# Minibinder variants against OsmC/OhrA

The target was the organic hydroperoxide reductase OsmC/OhrA from an unclassified Flavobacterium.

Target sequence: MENILSYQVKTTWKESRVGEISSPVLNNVIEVATPPEFAKGIAGLWSPEHLLAGAVSSCFMTTFLAVAEKMRMKFIRFDCTATLFLERTEGKLNAIQITIHPTITVSNSHDSGKGLKVLDVSAKSCIISNMLKPEITIIPQIIVEMHRTV

Starting binder sequence: NDNELVLDPELSRRLALEVMREFGIRHRVVSTSVEDKVYRLRAAEIDGNRVYVVDVRIFRAGEDKLRVIITRQ

All structures described here, and all gains, losses and ties, were computed rather than measured.

## 1. K65→F

The binder mutation K65→F left predicted affinity about where it was. In the starting design, K65 sat on strand 4, which paired with a target strand, and its side chain rested against target H147. Phenylalanine kept that contact and added target M146, while contacts along binder helix 1 shifted and L15 lost its own contact with target M146. These changes may have offset each other. The starting design remained the template, the best design so far and the basis for the next variant.

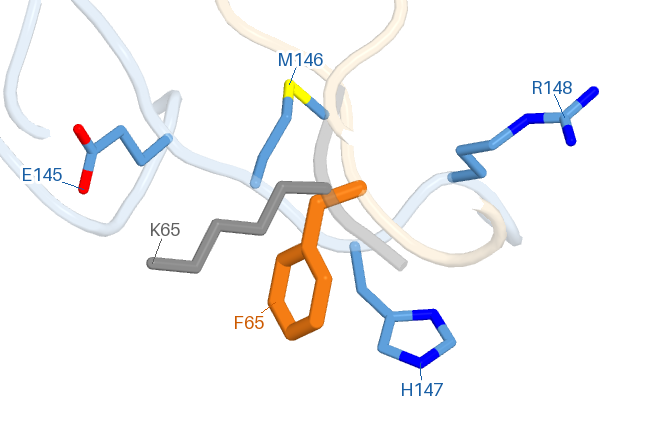
Binder K65→F beside target E145, M146, H147 and R148, with the old side chain in gray, the new one in orange and target residues in blue. These views use one predicted model apiece and draw its polar contacts as dashes; the description keeps to bonds found in a majority of the models.

## 2. R67→G

R67→G brought a large predicted loss. The strand 4 arginine had lain against target I143 and E145 and formed a salt bridge with the latter, despite the nearby positive charge of target R77. The glycine variant could not be placed reliably on the target. Removing the side chain presumably cost both packing and charge pairing, and glycine is also a poor strand former. The template kept R67.

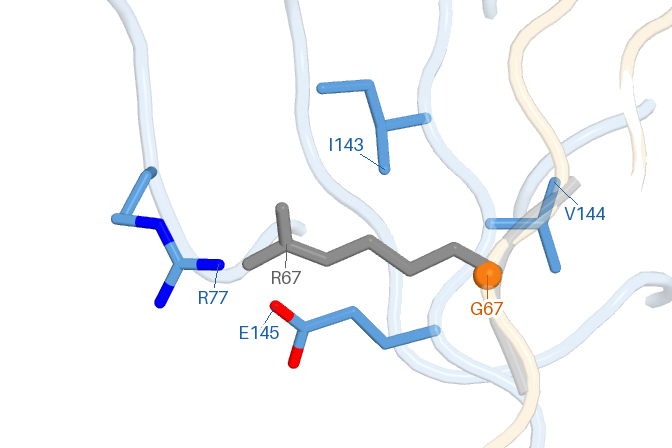
Binder R67→G with target R77, I143, V144 and E145.

## 3. F23→R

Predicted affinity was lower with F23→R. From helix 1, F23 had covered a target patch made of S109, S112, G113, G115, I142 and V144. No dependable binding geometry emerged for the arginine variant, so its contacts were unknown. A charged group probably suited this surface of small and nonpolar residues poorly. The mutation was dropped.

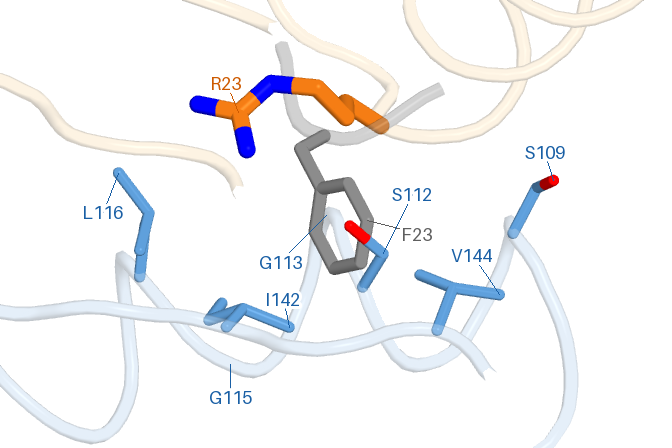
Binder F23→R among target S109, S112, G113, G115, L116, I142 and V144.

## 4. L66→I

The modelled interface improved with L66→I. Leucine at this strand 4 position had contributed a backbone hydrogen bond to target M146. Isoleucine preserved the bond and also packed against target R148. Side chains branched at the β-carbon favor extended backbones, so the gain may have reflected a steadier strand as well as the added contact. This variant became the template.

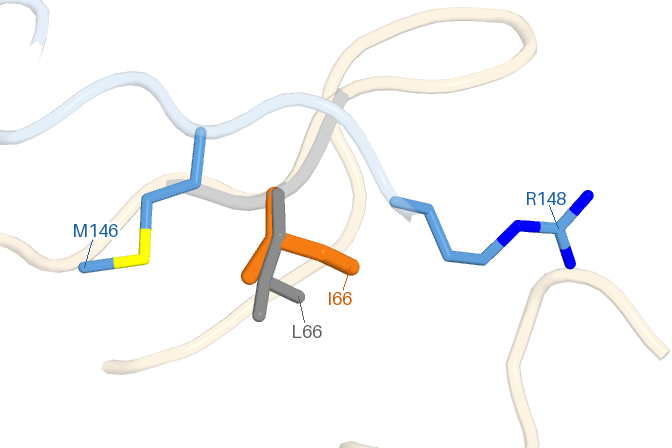
Binder L66→I next to target M146 and R148.

## 5. F23→M

F23→M was computed to be favorable. Like the phenylalanine it replaced on helix 1, methionine touched target S112 and I142, but it exchanged target S109, G113 and V144 for L116. A flexible, nonpolar chain may have fitted this patch better than either a rigid ring or a charged arginine.

Elsewhere, binder V19 reached target V144, binder R60 reached target R148, and binder K65 settled against target E145. Binder R72 lost its salt bridge to target D120 and its packing against target P140. M23 joined I66 in the template.

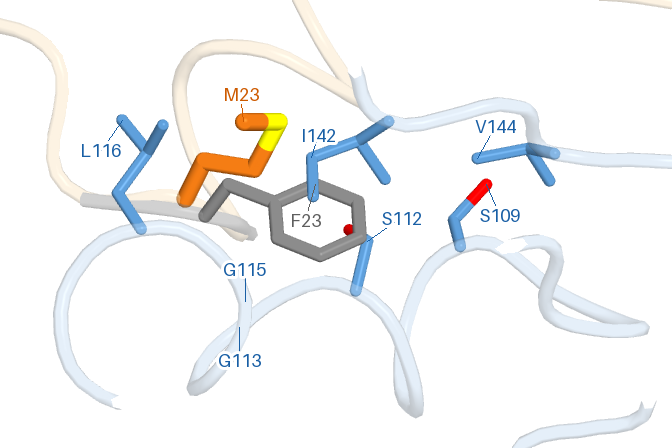
Binder F23→M with target S109, S112, G113, G115, L116, I142 and V144.

## 6. L15→I

L15→I made no appreciable difference to predicted affinity. Both isomers reached from helix 1 to target M146, which suggested that the position of the branch mattered little to this nonpolar contact. Binder E18 gained a hydrogen bond to target S109, while binder K65 lost its packing and salt bridge with target E145. The template retained L15.

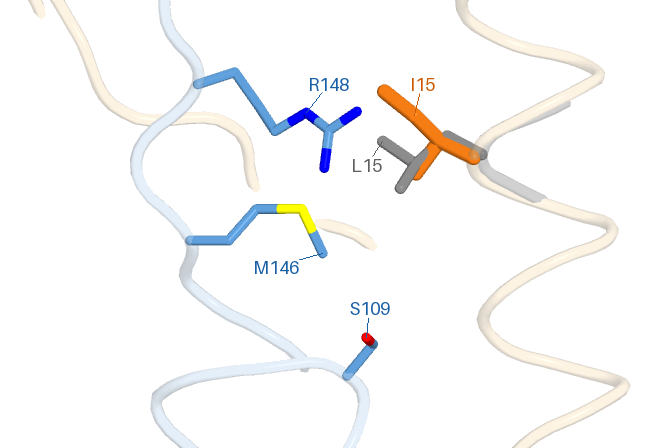
Binder L15→I near target S109, M146 and R148.

## 7. I70→L

The computed effect of I70→L was neutral. With either residue, this strand 4 position engaged target I142 through a hydrogen bond between the backbones. Such a bond requires no particular side chain, which probably explained the tolerance. The mutation was not carried forward.

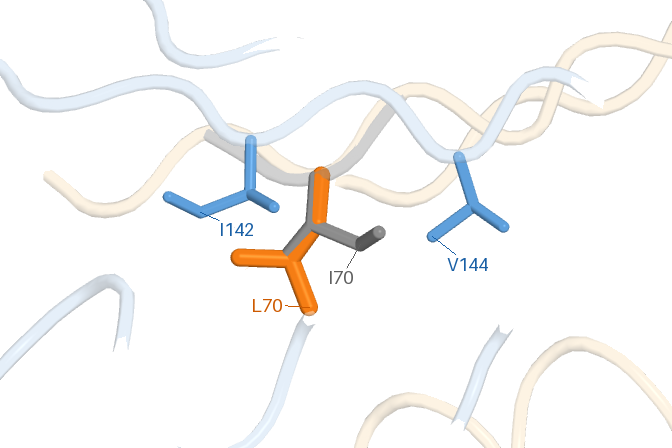
Binder I70→L alongside target I142 and V144.

## 8. L15→V

With L15→V, predicted affinity stayed close to that of the template. Although shorter than leucine, valine still reached target M146 from helix 1, and binder V68 now leaned on that methionine too. Contacts between binder E22 and target H110, and between binder R60 and target R148, disappeared without an evident net cost. L15 stayed in place.

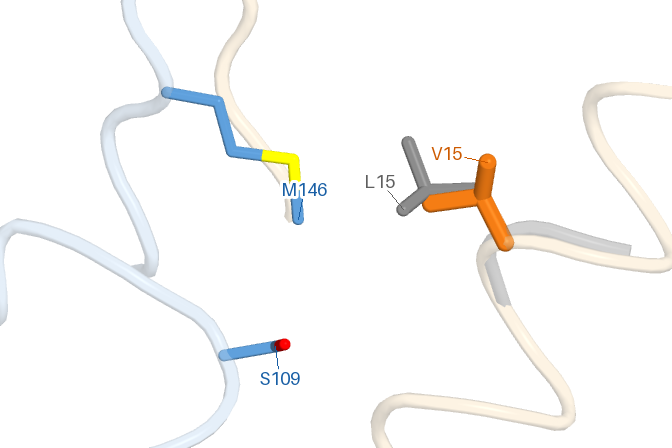
Binder L15→V with target S109 and M146.

## 9. E18→F

E18→F produced neither a predicted gain nor a loss. The helix 1 glutamate had only grazed target S109, whereas phenylalanine packed against it. Meanwhile, binder V19, E22 and R60 lost contact with target V144, H110 and R148, respectively. A small polar serine offers a ring little hydrophobic surface, so the new contact may have been worth little. The template was unchanged.

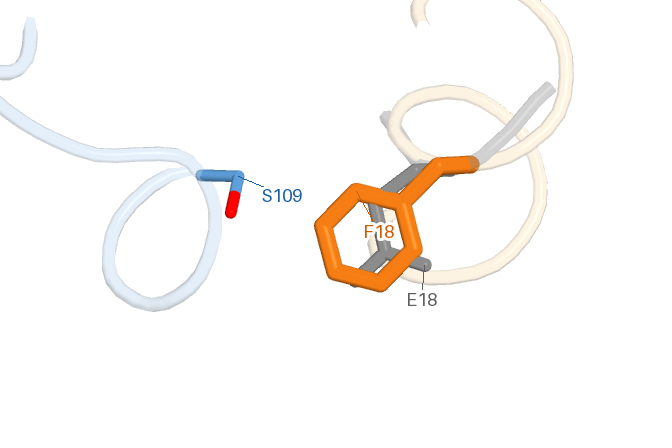
Binder E18→F beside target S109.

## 10. I70→M

The modelled interface was about as good with I70→M as without it. Methionine maintained the strand 4 backbone bond to target I142 and added side-chain packing against target L116 and I142. Binder M23 also picked up target G113. The contacts did not explain why this extra packing brought no benefit, and I70 was retained.

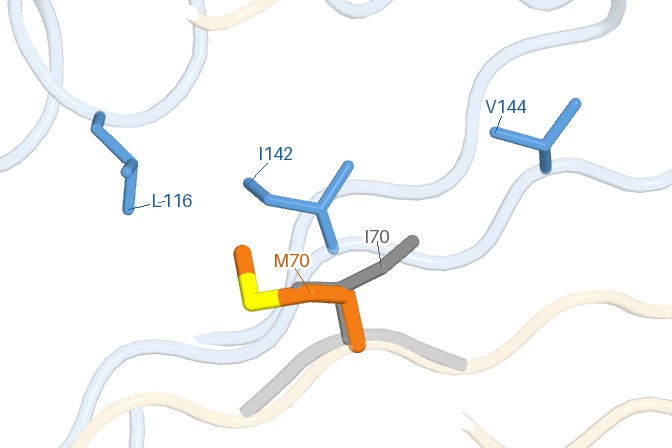
Binder I70→M with target L116, I142 and V144.

## 11. K65→D

K65→D was expected to reduce affinity sharply. In the current template, the strand 4 lysine lay against target E145 and formed a salt bridge with it. Aspartate gave up both interactions for a hydrogen bond to target H147, and its negative charge may have been repelled by the glutamate.

Binder L15, V19 and E22 also lost their packing against target M146, V144 and S109, respectively. New contacts, including a hydrogen bond from binder E18 to target H110, evidently did not compensate. The variant was discarded.

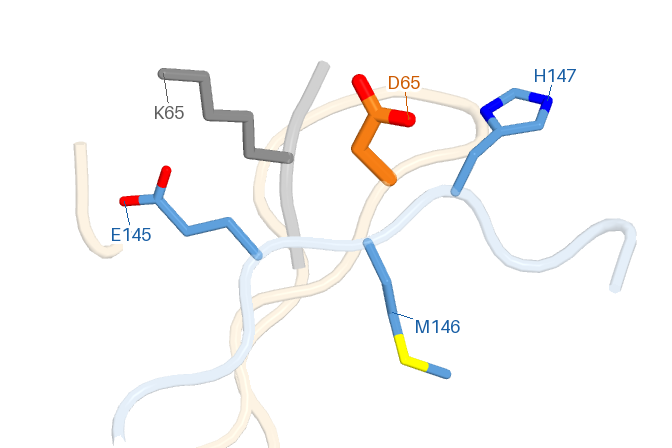
Binder K65→D near target E145, M146 and H147.

## 12. K65→R

K65→R was computed to be unfavorable, though less so than aspartate. Arginine preserved the positive charge but rested against target H147 instead of pairing with target E145. Binder L15, V19 and E22 lost the same contacts as in the aspartate variant, while binder D8 gained a salt bridge to target R148 and binder E18 engaged target H110. Charge alone therefore seemed insufficient at position 65, and lying against target E145 may have mattered more. The template did not change.

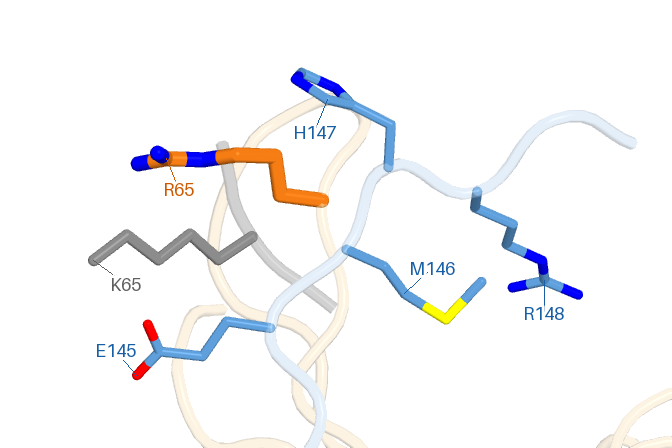
Binder K65→R with target E145, M146, H147 and R148.

## 13. R67→V

The modelled interface deteriorated severely with R67→V. Valine only brushed target I143, V144 and E145, giving up the arginine's packing and its salt bridge to target E145. Binder L15, V19 and E22 lost packing contacts as well, although binder R72 recovered its interactions with target D120 and P140.

Valine suits a strand well, so poor strand propensity could not account for both this result and the glycine one. The likelier common cause was the loss of a long, positive side chain. R67 was kept.

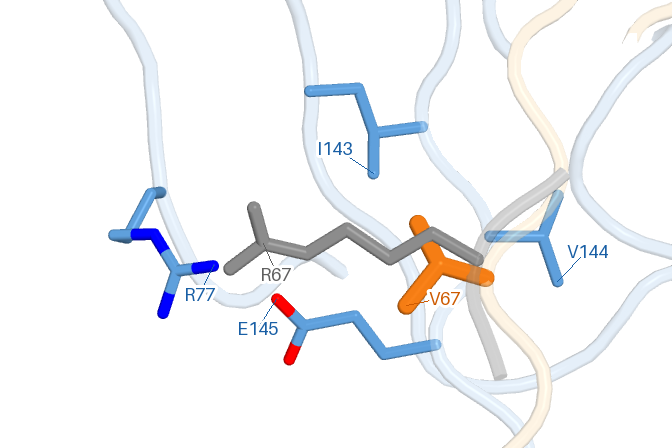
Binder R67→V beside target R77, I143, V144 and E145.

## 14. K65→F

On the template carrying M23 and I66, K65→F gave higher predicted affinity. The ring sacrificed the lysine's salt bridge but stayed against target E145 and also covered target H147, a combination that neither aspartate nor arginine had achieved. Binder I66 gained packing against target M146, binder E18 hydrogen-bonded to target S109, and binder R72 regained its salt bridge to target D120. Binder R60 lost contact with target R148.

The same mutation had been neutral in the starting design, where the ring met target M146 and H147 but not E145. Its value apparently depended on the intervening mutations, although their separate roles were not tested. This variant became the template.

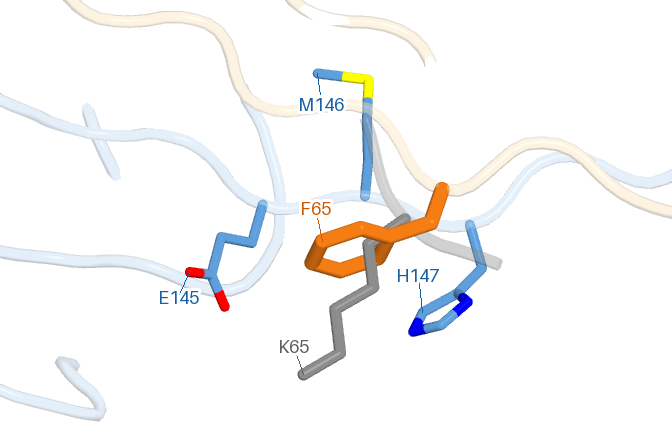
Binder K65→F with target E145, M146 and H147.

## 15. L15→F

Predicted affinity was essentially unchanged by L15→F. The larger side chain on helix 1 held on to target M146 and extended to target R148, and binder R67 was no longer close to the like charge of target R77. Neither change yielded a net benefit. As with isoleucine and valine, a nonpolar contact with the target methionine seemed to be enough. The template kept leucine.

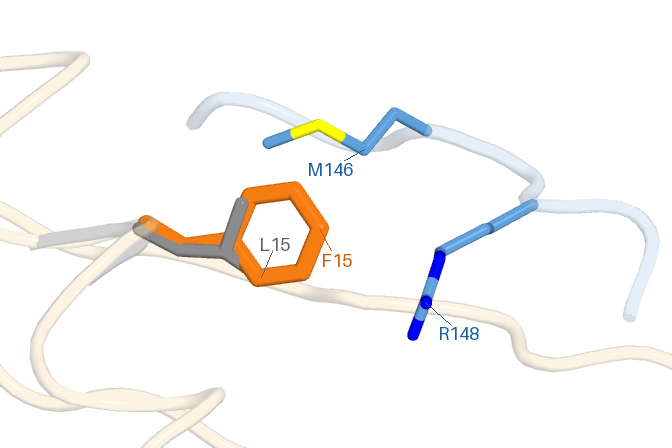
Binder L15→F next to target M146 and R148.

## 16. V19→A

V19→A was computed to be neutral. Valine on helix 1 had packed against target V144, while alanine made only glancing contact with target S109 and S112. Binder M23 lost its packing against target L116 and I142, but binder R72 and I70, respectively, took up those residues. A hydrogen bond from binder E22 to target H110 replaced the one from binder E18 to target S109. This redistribution may have made up for the smaller side chain. The mutation was not adopted.

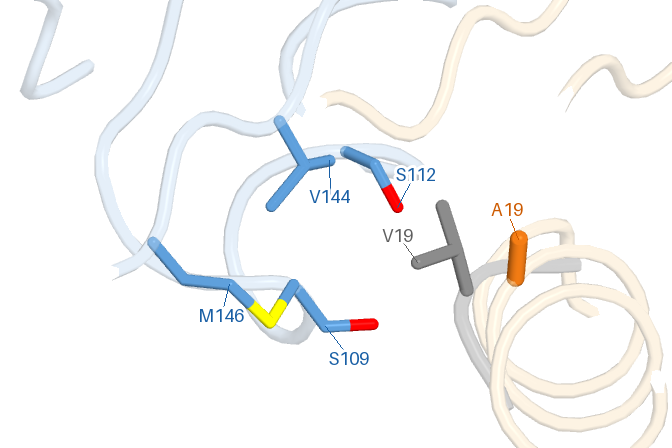
Binder V19→A with target S109, S112, V144 and M146.

## 17. D64→Q

D64→Q was expected neither to enhance nor to reduce affinity. Both residues joined strand 4 to target R148 through a backbone hydrogen bond, and glutamine also lay against that arginine. The backbone interaction seemed to matter more than the charge or length of the side chain. D64 remained in the template.

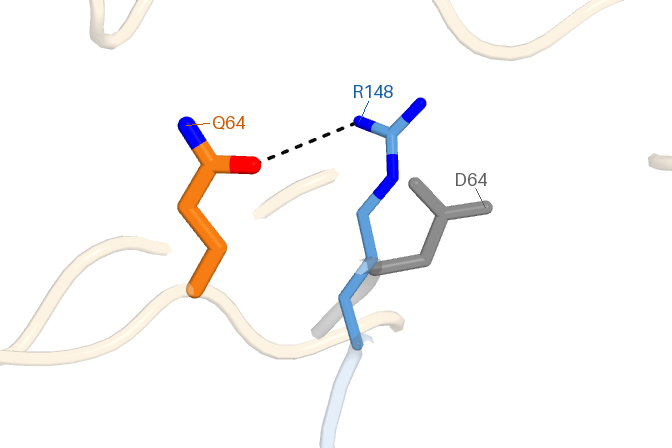
Binder D64→Q beside target R148, with the old binder superimposed on the new pose.

## 18. L11→V

L11→V had little effect on predicted affinity. This helix 1 leucine had been at the fringe of the interface, just skimming target R148, and valine made no consistent target contact. Binder I58 came to rest against that arginine. There was probably little to lose at position 11, and the template stood.

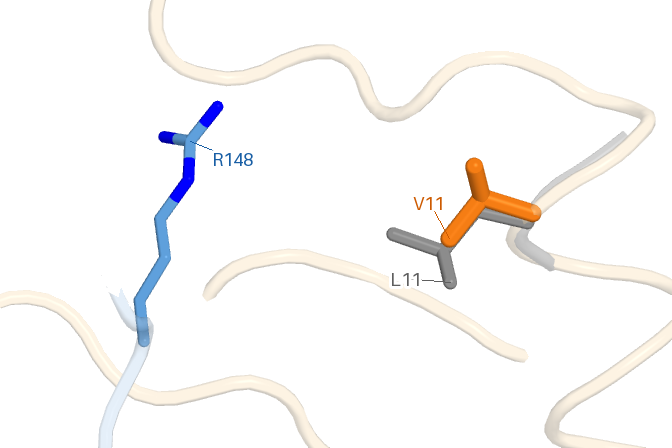
Binder L11→V with target R148.

## Final design and what the predictions favored

The best design was variant 14, which carried F23→M/K65→F/L66→I. It showed a large predicted gain over the starting design, and its interface was modelled with confidence.

Final binder sequence: NDNELVLDPELSRRLALEVMREMGIRHRVVSTSVEDKVYRLRAAEIDGNRVYVVDVRIFRAGEDFIRVIITRQ

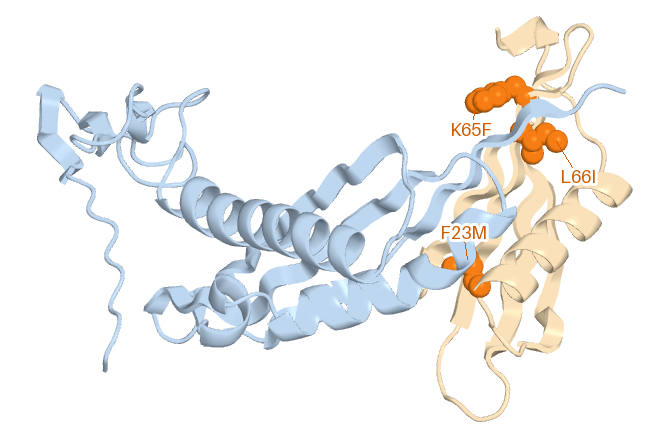
The whole final complex, with the target in pale blue, the binder in pale orange and side chains that differ from the start as orange spheres.

The predictions favored a binder strand paired with the target's strand, with binder positions 64, 66, 68, 70 and 72 making backbone hydrogen bonds to target R148, M146, V144, I142 and P140, respectively. Side-chain changes at 64 and 70 were tolerated, whereas β-branched isoleucine was preferred to leucine at 66. The clearest requirement was the long, positive binder R67, lying across target I143 and pairing with target E145. At binder position 65, an aromatic ring spanning target E145 and H147 did best once M23 and I66 were present.

On binder helix 1, the predictions favored a flexible, nonpolar methionine at 23, facing target S112, L116 and I142. Binder position 15 accepted every hydrophobic residue tried against target M146, and the mutations at binder positions 11, 18 and 19 made little difference. The choices to avoid, by these predictions, were a short side chain at 67, aspartate or arginine at 65, and arginine at 23.